Predicted effects of sequential edits on a nanobody against an AraC/XylS-type DNA-binding domain

The most distinctive residue of the site was an arginine on a target helix, lying between the first and third binding loops of a nanobody. Around it the surface mixed further positive charges with exposed aromatic residues and two adjacent histidines. The target was an HTH araC/xylS-type domain-containing protein from Bacteroidota; domains of this family typically bind DNA through helix-turn-helix motifs. Structures and outcomes alike were computed: what follows are predicted changes in binding, and none was measured.

Target sequence: MKPPKIQSNREKTLSVQQYILDNLEDPRLGGLRELSERFYITAKTLNRVFKKEFHHTIPQFIKERRLQQAYKLLSQEGKQVQEVAILIGYTTADSFSKAFKKKFGQLPGSLKRIP

Starting nanobody sequence: QVQLQESGGGTVQPGGSLKLSCSAAPEIASRINIMGWFRQAPGQEREFVAGIYLDIGKTYYADSVKGRFTISRDNAMNAVYLQMNSVKAEDTAVYYCAATARLIFSESEDDYDYWGQGTQVTVSS

Here is the predicted structure of the unmutated complex.
Amino acid sequence: MKPPKIQSNREKTLSVQQYILDNLEDPRLGGLRELSERFYITAKTLNRVFKKEFHHTIPQFIKERRLQQAYKLLSQEGKQVQEVAILIGYTTADSFSKAFKKKFGQLPGSLKRIP
Amino acid sequence: QVQLQESGGGTVQPGGSLKLSCSAAPEIASRINIMGWFRQAPGQEREFVAGIYLDIGKTYYADSVKGRFTISRDNAMNAVYLQMNSVKAEDTAVYYCAATARLIFSESEDDYDYWGQGTQVTVSS
Repeated sequence: MKPPKIQSNREKTLSVQQYILDNLEDPRLGGLRELSERFYITAKTLNRVFKKEFHHTIPQFIKERRLQQAYKLLSQEGKQVQEVAILIGYTTADSFSKAFKKKFGQLPGSLKRIP
Repeated sequence: QVQLQESGGGTVQPGGSLKLSCSAAPEIASRINIMGWFRQAPGQEREFVAGIYLDIGKTYYADSVKGRFTISRDNAMNAVYLQMNSVKAEDTAVYYCAATARLIFSESEDDYDYWGQGTQVTVSS
């Protein structure tokens, strides 16, 4: 019987990134503390290694990926602004619209469908 | 091995057209999120030309090329293209493909992780 493999901090961080991507639209996706506990890596180390590997803190990575998903849902699937805001974790369409415009330079309601 | 490979450079007359291509090697294709084109004329700093989010297709252009150049992507081929129309003498430069794992678009060359070797574009009559 083989002993359990010990993961390096980099390997744990890659697993965190994949877990985030697999659970991006889940409003229960945990923050840094939950991920730190789940993957057996301190919050400080996870944040540092994650930023080195992916150029963003975990909160920023989640935010940016959700806004990219929102762009796709609006432009390619024709979903309504309010529906998309809920799917990606915003409590109001107004707060979603402000974040979306800051990132993409246009309001979500003005986005034309891309075939 | 080469992680980004440009092709399509050459000589073109003013007002003419040229299409540049860049392919990303498989080992980086799954990690990159934004690709773009930069150019460097002799004696000048490298400058941003065009960029694209690979997943969503949103594009960005330097003011000097807006309306004349179009960036596009083909995710099945892990490639991006720069269609250069109505070219001018000022477009003469070495064109570099660049890519990044960053999720925030930037015109700064310092924010790009991978670079091609460059392809020469010469606009001459």

Residues were numbered sequentially along each chain. The central arginine was target R65. In the starting model, binder N33 (CDR1) hydrogen-bonded to it and binder L103 (CDR3) packed against it. In CDR2, binder D55 formed a salt bridge with target K72, while Y53, I56 and K58 covered target F104. In CDR3, binder R102 and D113 both met target H55. Each variant was built on the best design so far, called the baseline, and its edits were carried forward only if it was predicted to bind better.

The first variant combined L to F at position 103, I to Q at position 104 and D to G at position 111, all in CDR3. L103 packed on target H56, F61, E64 and R65 and made backbone hydrogen bonds to H56 and K103. I104 packed on H56 and E64, and D111 had no steady contact. Versus the baseline, this variant was predicted to bind far worse. The model gave no reliable pose, so the new contacts could not be read. The larger F may have fitted poorly where L had sat, but the three edits were not separated.

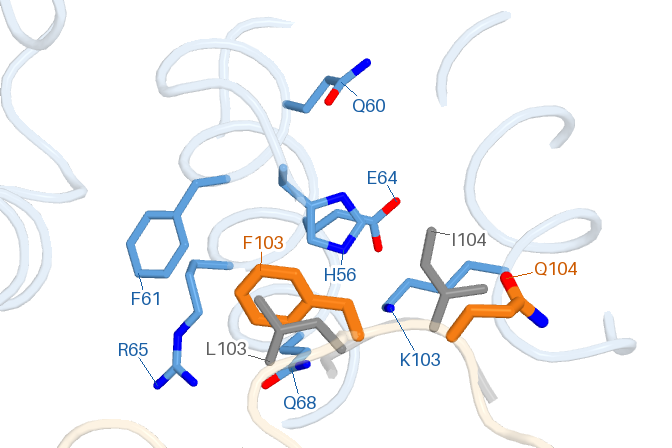
Close-up of the edits L103F and I104Q near target H56, E64, R65 and K103, with the old side chains in gray, the new ones in orange and the target's residues in blue. Here and below, any dashes link polar atoms that lie close in one sampled model; some don't hold up in repeat predictions, and the text doesn't count them.

The next variant carried Y to Q at position 53 in CDR2 and D to G at position 113 in CDR3. Y53 packed on target Q68 and F104 and hydrogen-bonded to K103, while D113 hydrogen-bonded to H55. One would expect this variant, compared with the baseline, to bind the target much more weakly. Again no dependable pose emerged. Q has no aromatic ring to set against F104, and G has no side chain to reach H55; either loss could have contributed.

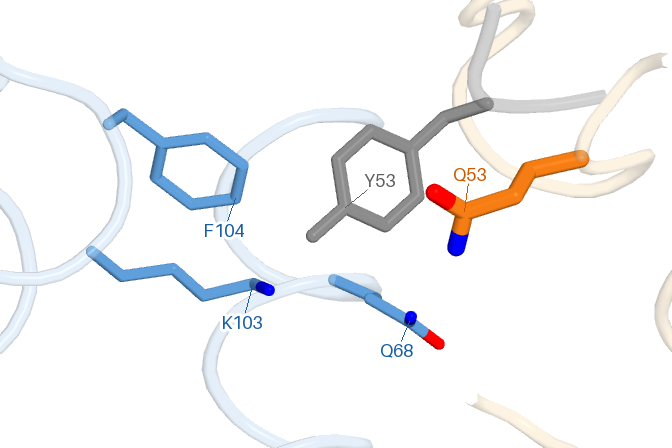
Close-up of the edit Y53Q near target Q68, K103 and F104.

A single edit followed, D to L at position 55 in CDR2, where D55 formed a salt bridge with target K72. Model output for this edit was severely impaired predicted binding to the target. The pose was too uncertain to show what L55 touched. A likely reason is charge: L cannot pair with a lysine as an aspartate can.

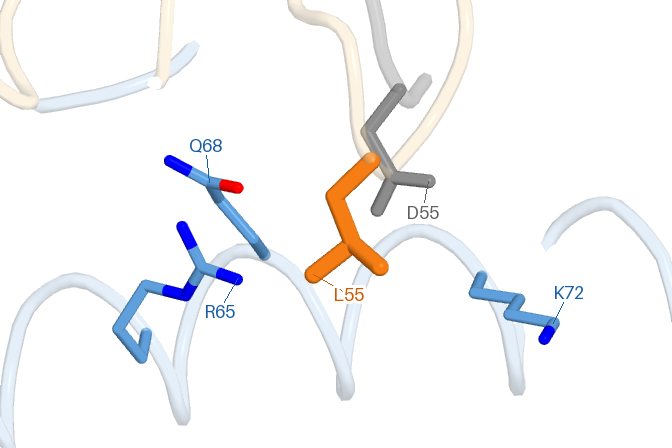
Close-up of the edit D55L near target R65, Q68 and K72.

The following variant paired S to T at position 30 in CDR1 with A to P at position 101 in CDR3. S30 had no steady contact with the target, and A101 only grazed target F54 and H55. As long as both edits were included, the binder was expected to outbind the baseline. P101 now packed on F54 and H55, while T30 made slight contact with target Q17. Nearby, binder R31 gained packing on L14 and N33 gained a hydrogen bond to Q68. The bulkier P probably offered more surface to F54 and H55 than A had, although the share of each edit was not isolated. T30 and P101 entered the baseline.

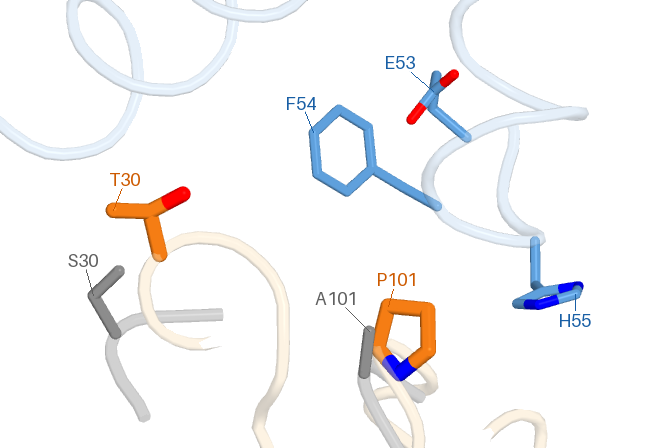
Close-up of the edits A101P and S30T near target E53, F54 and H55.

Position 101 was then edited alone, P to S. In the baseline P101 packed on target F54 and H55. With S introduced there, binding to the target was predicted to weaken. S101 hydrogen-bonded to H55 but no longer packed on F54, and two contacts elsewhere disappeared: the salt bridge from binder R31 to E53 and the hydrogen bond from N33 to Q68. The small polar side chain probably replaced less packing than it gave up.

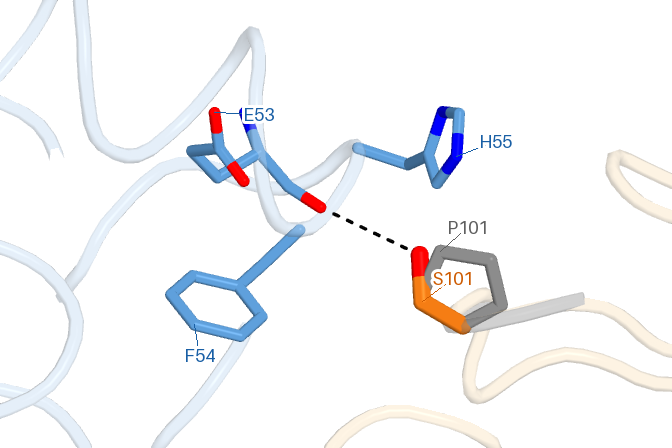
Close-up of the edit P101S near target E53, F54 and H55.

Three loops were changed together in the next variant: R to Y at position 31, D to N at position 55 and R to K at position 102. R31 packed on target L14 and F54 and formed a salt bridge with E53, though it also sat near the like charge of R10. D55 paired with K72, and R102 packed on H55. Here the three edits sharply lowered predicted binding. Y31 found no steady contact, N55 merely brushed R65 and Q68, and K102 still packed on H55. Packing by binder Y53 on F104 and by P101 on F54 was lost, as was the N33 hydrogen bond to Q68. The loss of charge at positions 31 and 55 may have mattered, but no single edit can be blamed.

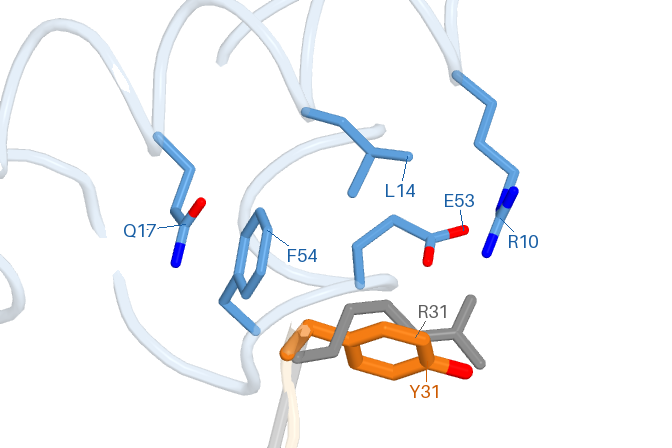
Close-up of the edit R31Y near target R10, L14, Q17, E53 and F54.

Position 101 was edited alone once more, P to N, with P101 packed on target F54 and H55 beforehand. Versus the baseline, this variant was predicted to bind worse. N101 hydrogen-bonded to H55 and to the backbone of E53, yet binder R31 lost its packing on L14 and its salt bridge with E53, and N33 lost its hydrogen bond to Q68. As with S, new polar contacts apparently did not make up for the packing of P.

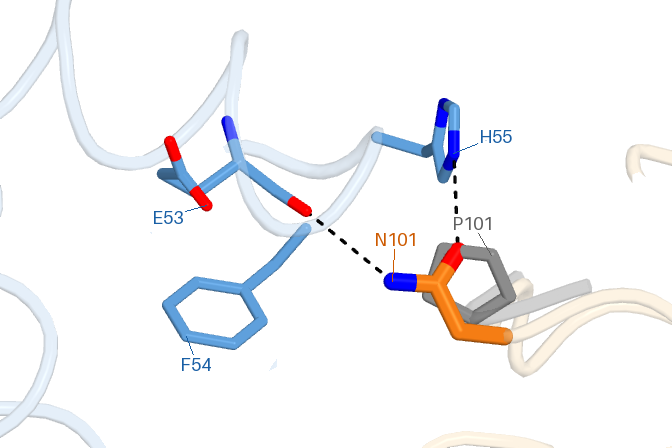
Close-up of the edit P101N near target E53, F54 and H55.

The next variant combined L to R at position 103, I to T at position 104 and D to L at position 113. L103 packed on target H56, F61, E64 and R65, with backbone hydrogen bonds to H56 and K103; I104 packed on H56 and E64; D113 hydrogen-bonded to and packed on H55. One would expect this variant, compared with the baseline, to bind the target much more weakly. No trustworthy pose was obtained. An arginine at 103 would bring positive charge close to target R65 and K103, a plausible source of repulsion, though the other two edits could also have contributed.

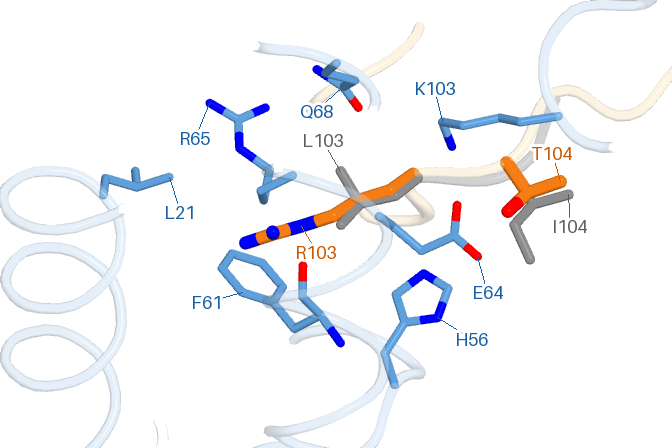
Close-up of the edits L103R and I104T, with the variant laid onto the earlier design's pose, near target H56, E64, R65 and K103.

Another triple variant carried I to F at position 56, T to I at position 100 and L to F at position 103. I56 packed on target Q68, Y71 and F104, T100 only skimmed H55, and L103 held the same contacts as before. Model output for this combination was severely impaired predicted binding to the target. The new contacts remained unresolved. Added bulk at 56 and 103 may have been hard to accommodate, but the edits were not tested apart here.

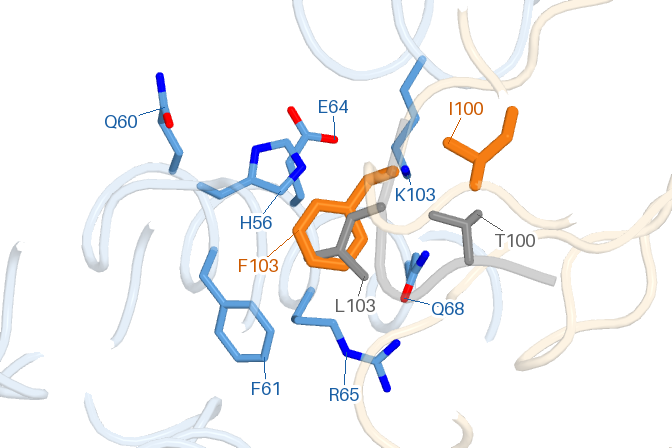
Close-up of the edits L103F and T100I near target H56, F61, E64, R65 and K103.

R to Q at position 102 was next, made alone; R102 packed on target H55. As long as Q102 was included, the binder was expected to underperform the baseline. Q102 still packed on H55, so its own contact does not explain the result. The differences lay nearby: binder R31 lost packing on L14, N33 lost its hydrogen bond to Q68, and P101 lost packing on F54.

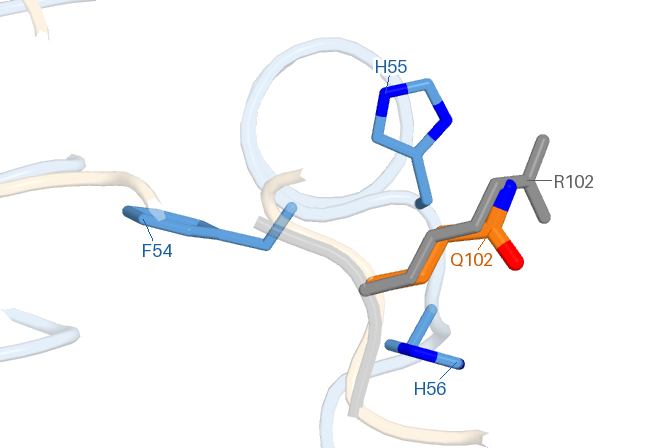
Close-up of the edit R102Q near target F54, H55 and H56.

The same position was then changed from R to P, again starting from R102 packed on target H55. With P introduced there, binding to the target was predicted to weaken greatly. P102 made only marginal contact with H55 and H56. Binder R31 lost its packing on L14 and its salt bridge with E53, and P101 no longer packed on F54. P is shorter than R and probably covered less of the histidine.

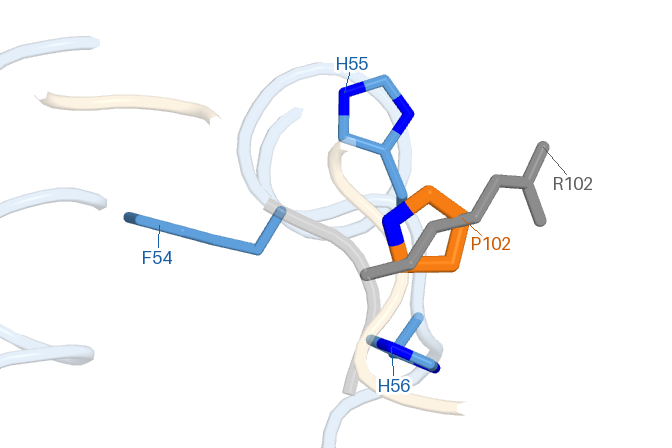
Close-up of the edit R102P near target F54, H55 and H56.

Three CDR3 edits followed together: T to S at position 100, P to T at position 101 and D to G at position 113. T100 lightly touched target H55, P101 packed on F54 and H55, and D113 both packed on and hydrogen-bonded to H55. Here the combination sharply lowered predicted binding. T101 hydrogen-bonded to H55, but S100 and G113 had no steady contact. Binder R31 lost its contacts with L14 and E53, and N33 lost its hydrogen bond to Q68. The lost packing at 101 and the missing side chain at 113 are both reasonable suspects.

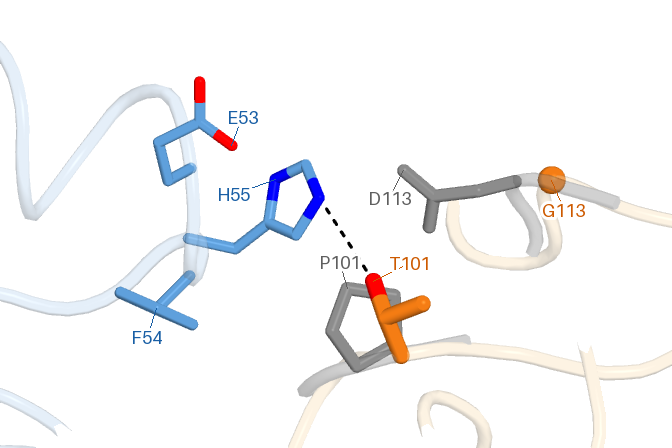
Close-up of the edits P101T and D113G near target E53, F54 and H55.

In CDR2, Y to R at position 53 was made alone. Y53 packed on target Q68 and F104. Versus the baseline, this variant was predicted to bind far worse. The modelled pose was not firm enough to assign contacts to R53. The edit removed an aromatic ring from beside F104 and placed a positive charge near target K103, both plausibly unfavorable.

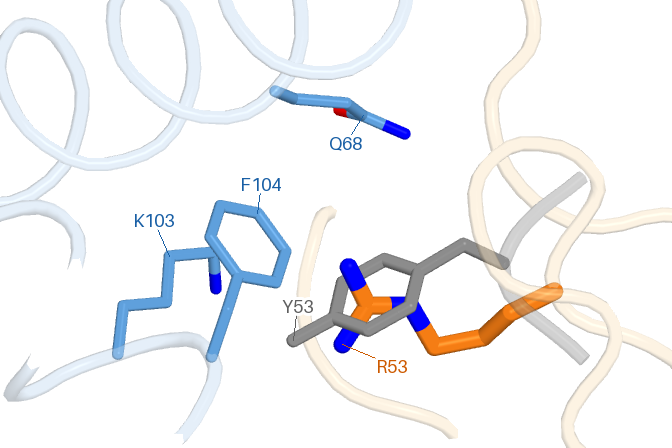
Close-up of the edit Y53R near target Q68, K103 and F104.

The next variant joined N to R at position 33 with D to Y at position 55. N33 hydrogen-bonded to target R65 and Q68, and D55 formed a salt bridge with K72. One would expect this variant, compared with the baseline, to bind the target much more weakly. The complex could not be modelled with confidence. R33 would have faced R65 with like charge, while Y55 gave up the negative charge opposite K72; the two effects cannot be separated.

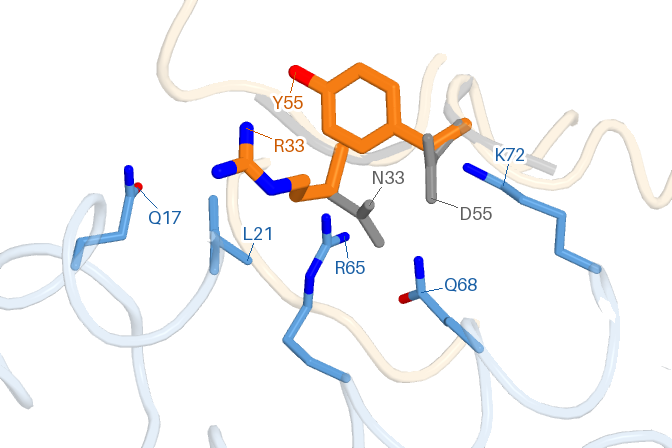
Close-up of the edits N33R and D55Y, with the variant laid onto the earlier design's pose, near target R65, Q68 and K72.

K to G at position 58 was then combined with P to S at position 101. K58 packed on target Y71 and F104 and hydrogen-bonded to Q106; P101 packed on F54 and H55. Model output for the pair was severely impaired predicted binding to the target. No clear pose was available. Since S101 alone had been predicted to weaken binding less, G58 probably added to the loss by removing a side chain that covered Y71 and F104.

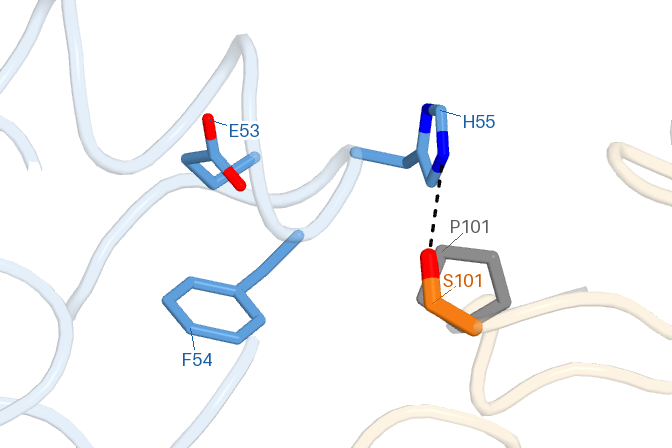
Close-up of the edit P101S near target E53, F54 and H55.

Position 103 was edited alone in the next variant, L to S. L103 packed on target H56, F61, E64 and R65, and its backbone hydrogen-bonded to H56 and K103. As long as S103 was included, the binder was expected to outbind the baseline. The backbone hydrogen bonds remained, S103 packed on E64, and a new hydrogen bond reached R65. Binder N33 now packed on R65 instead of hydrogen-bonding to it. A small polar side chain probably suited this charged surrounding better than a greasy one. S103 joined the baseline.

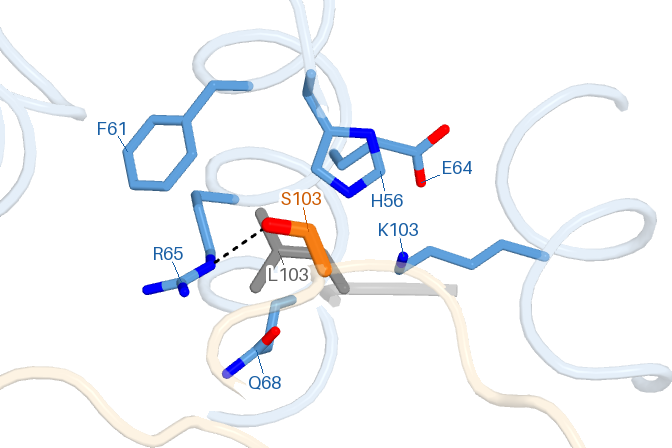
Close-up of the edit L103S near target H56, F61, E64, R65 and K103.

The following variant carried R to K at position 31 and D to N at position 55. R31 packed on target L14 close to the like charge of R10, and D55 in this baseline packed on and hydrogen-bonded to Q68. With both edits introduced, binding to the target was predicted to weaken. K31 stayed near R10 and formed a salt bridge with E53, while N55 had only a faint contact with K72. Binder Y53 gained a hydrogen bond to K103 but lost packing on F104, and N33 lost its hydrogen bond to Q68. N lacks the negative charge that D could offer K72, which may be part of the reason.

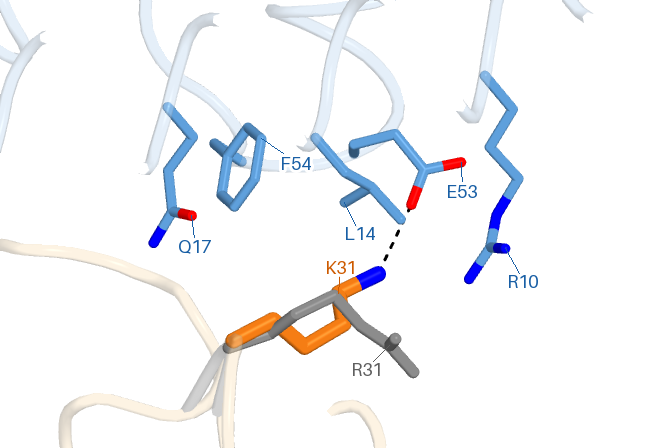
Close-up of the edit R31K near target R10, L14, Q17, E53 and F54.

Next came T to M at position 30, N to D at position 33 and I to Q at position 104. T30 had grazed target Q17, N33 packed on R65 and hydrogen-bonded to Q68, and I104 packed on H56 and E64. Here the three edits together raised predicted binding. M30 packed on L14 and made a backbone hydrogen bond to Q17. D33 formed a salt bridge with R65 and kept the hydrogen bond to Q68, and binder D55 also gained a salt bridge with R65. Q104 retained only loose contact with H56, E64 and K103, and S103 lost its packing on E64. Negative charge facing R65 is the likeliest reason, but the edits were not isolated. M30, D33 and Q104 became part of the baseline.

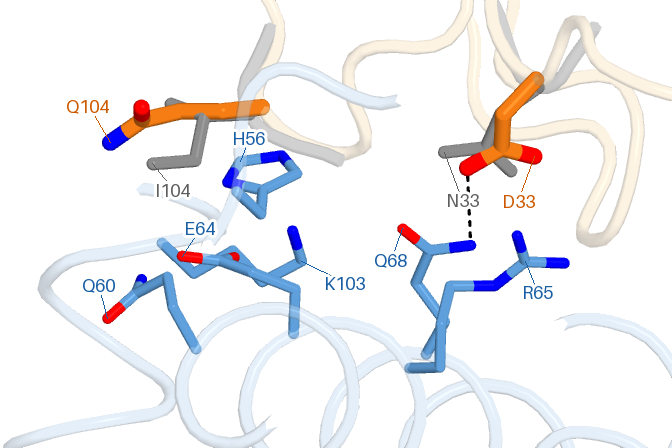
Close-up of the edits I104Q and N33D near target H56, E64, R65, Q68 and K103.

Another variant combined R to S at position 31, D to N at position 33 and D to I at position 113. R31 formed a salt bridge with target E53, hydrogen-bonded to the backbone of R10 and packed on R10, L14 and F54. D33 paired with R65, and D113 hydrogen-bonded to and packed on H55. Versus the baseline, this variant was predicted to bind worse. S31 hydrogen-bonded to E53 and packed on E53 and F54, N33 kept only its hydrogen bond to Q68, and I113 packed on H55. Binder S103 gained packing on H56 and E64, while P101 lost packing on H55. The loss of two salt bridges is a plausible cause, though the edits were not separated.

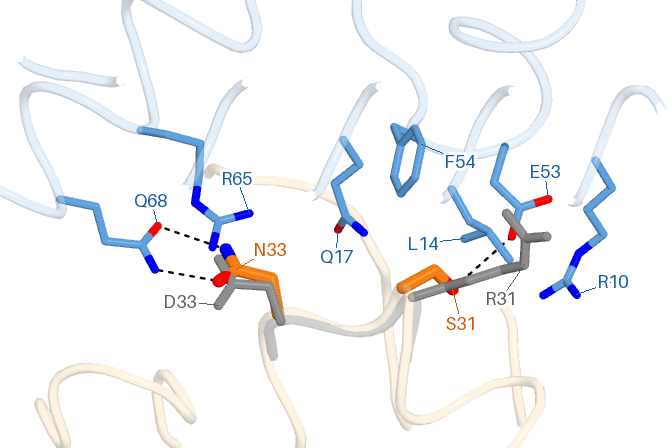
Close-up of the edits R31S and D33N near target R10, E53, F54, R65 and Q68.

The overall best design was therefore the variant that introduced M30, D33 and Q104, on top of the earlier P101 and S103. It was predicted to bind far better than the starting nanobody, with a confidently modelled interface.

Final nanobody sequence: QVQLQESGGGTVQPGGSLKLSCSAAPEIAMRIDIMGWFRQAPGQEREFVAGIYLDIGKTYYADSVKGRFTISRDNAMNAVYLQMNSVKAEDTAVYYCAATPRSQFSESEDDYDYWGQGTQVTVSS

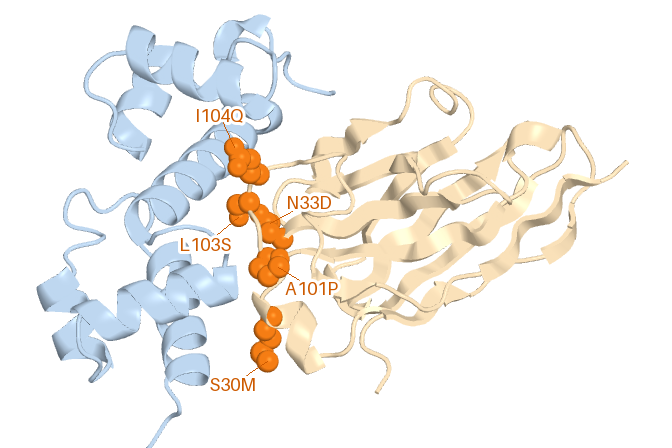
The whole final complex, with the target in pale blue, the binder in pale orange and the side chains that differ from the start shown as orange spheres.

Taken together, the predictions favor a binder that sets negative charge against the target's basic residues and packs on its aromatic ones. Position 55 calls for D, near K72 and R65: L alone was predicted to be far worse, and N and Y appeared only in weaker combinations. Position 33 seems to favor D opposite R65, though that edit was never isolated; R there is best avoided. Position 53 calls for an aromatic Y over F104, since R alone was strongly disfavored and Q fared badly in combination. Beside it, I56 and K58 also cover F104, and the evidence for keeping K58 is the stronger of the two.

In CDR3, the predictions favor P at position 101, packed on F54 and H55; S and N each weakened predicted binding when tested alone, despite their new hydrogen bonds. Position 103 favors a small polar S, and the larger F and R appeared only in much weaker combinations. R is preferred at position 102, although the contacts only partly show why. D113 is worth keeping against H55, and R31 against E53, but with less certainty, because their replacements were always tested alongside other edits. Positions 30 and 104 remain open: M30 arrived within a favorable group, and Q104 appeared in both a poor combination and a good one. Above all, the predictions advise against added positive charge facing R65 or K103, extra bulk at position 103, and the loss of the aromatic ring at position 53.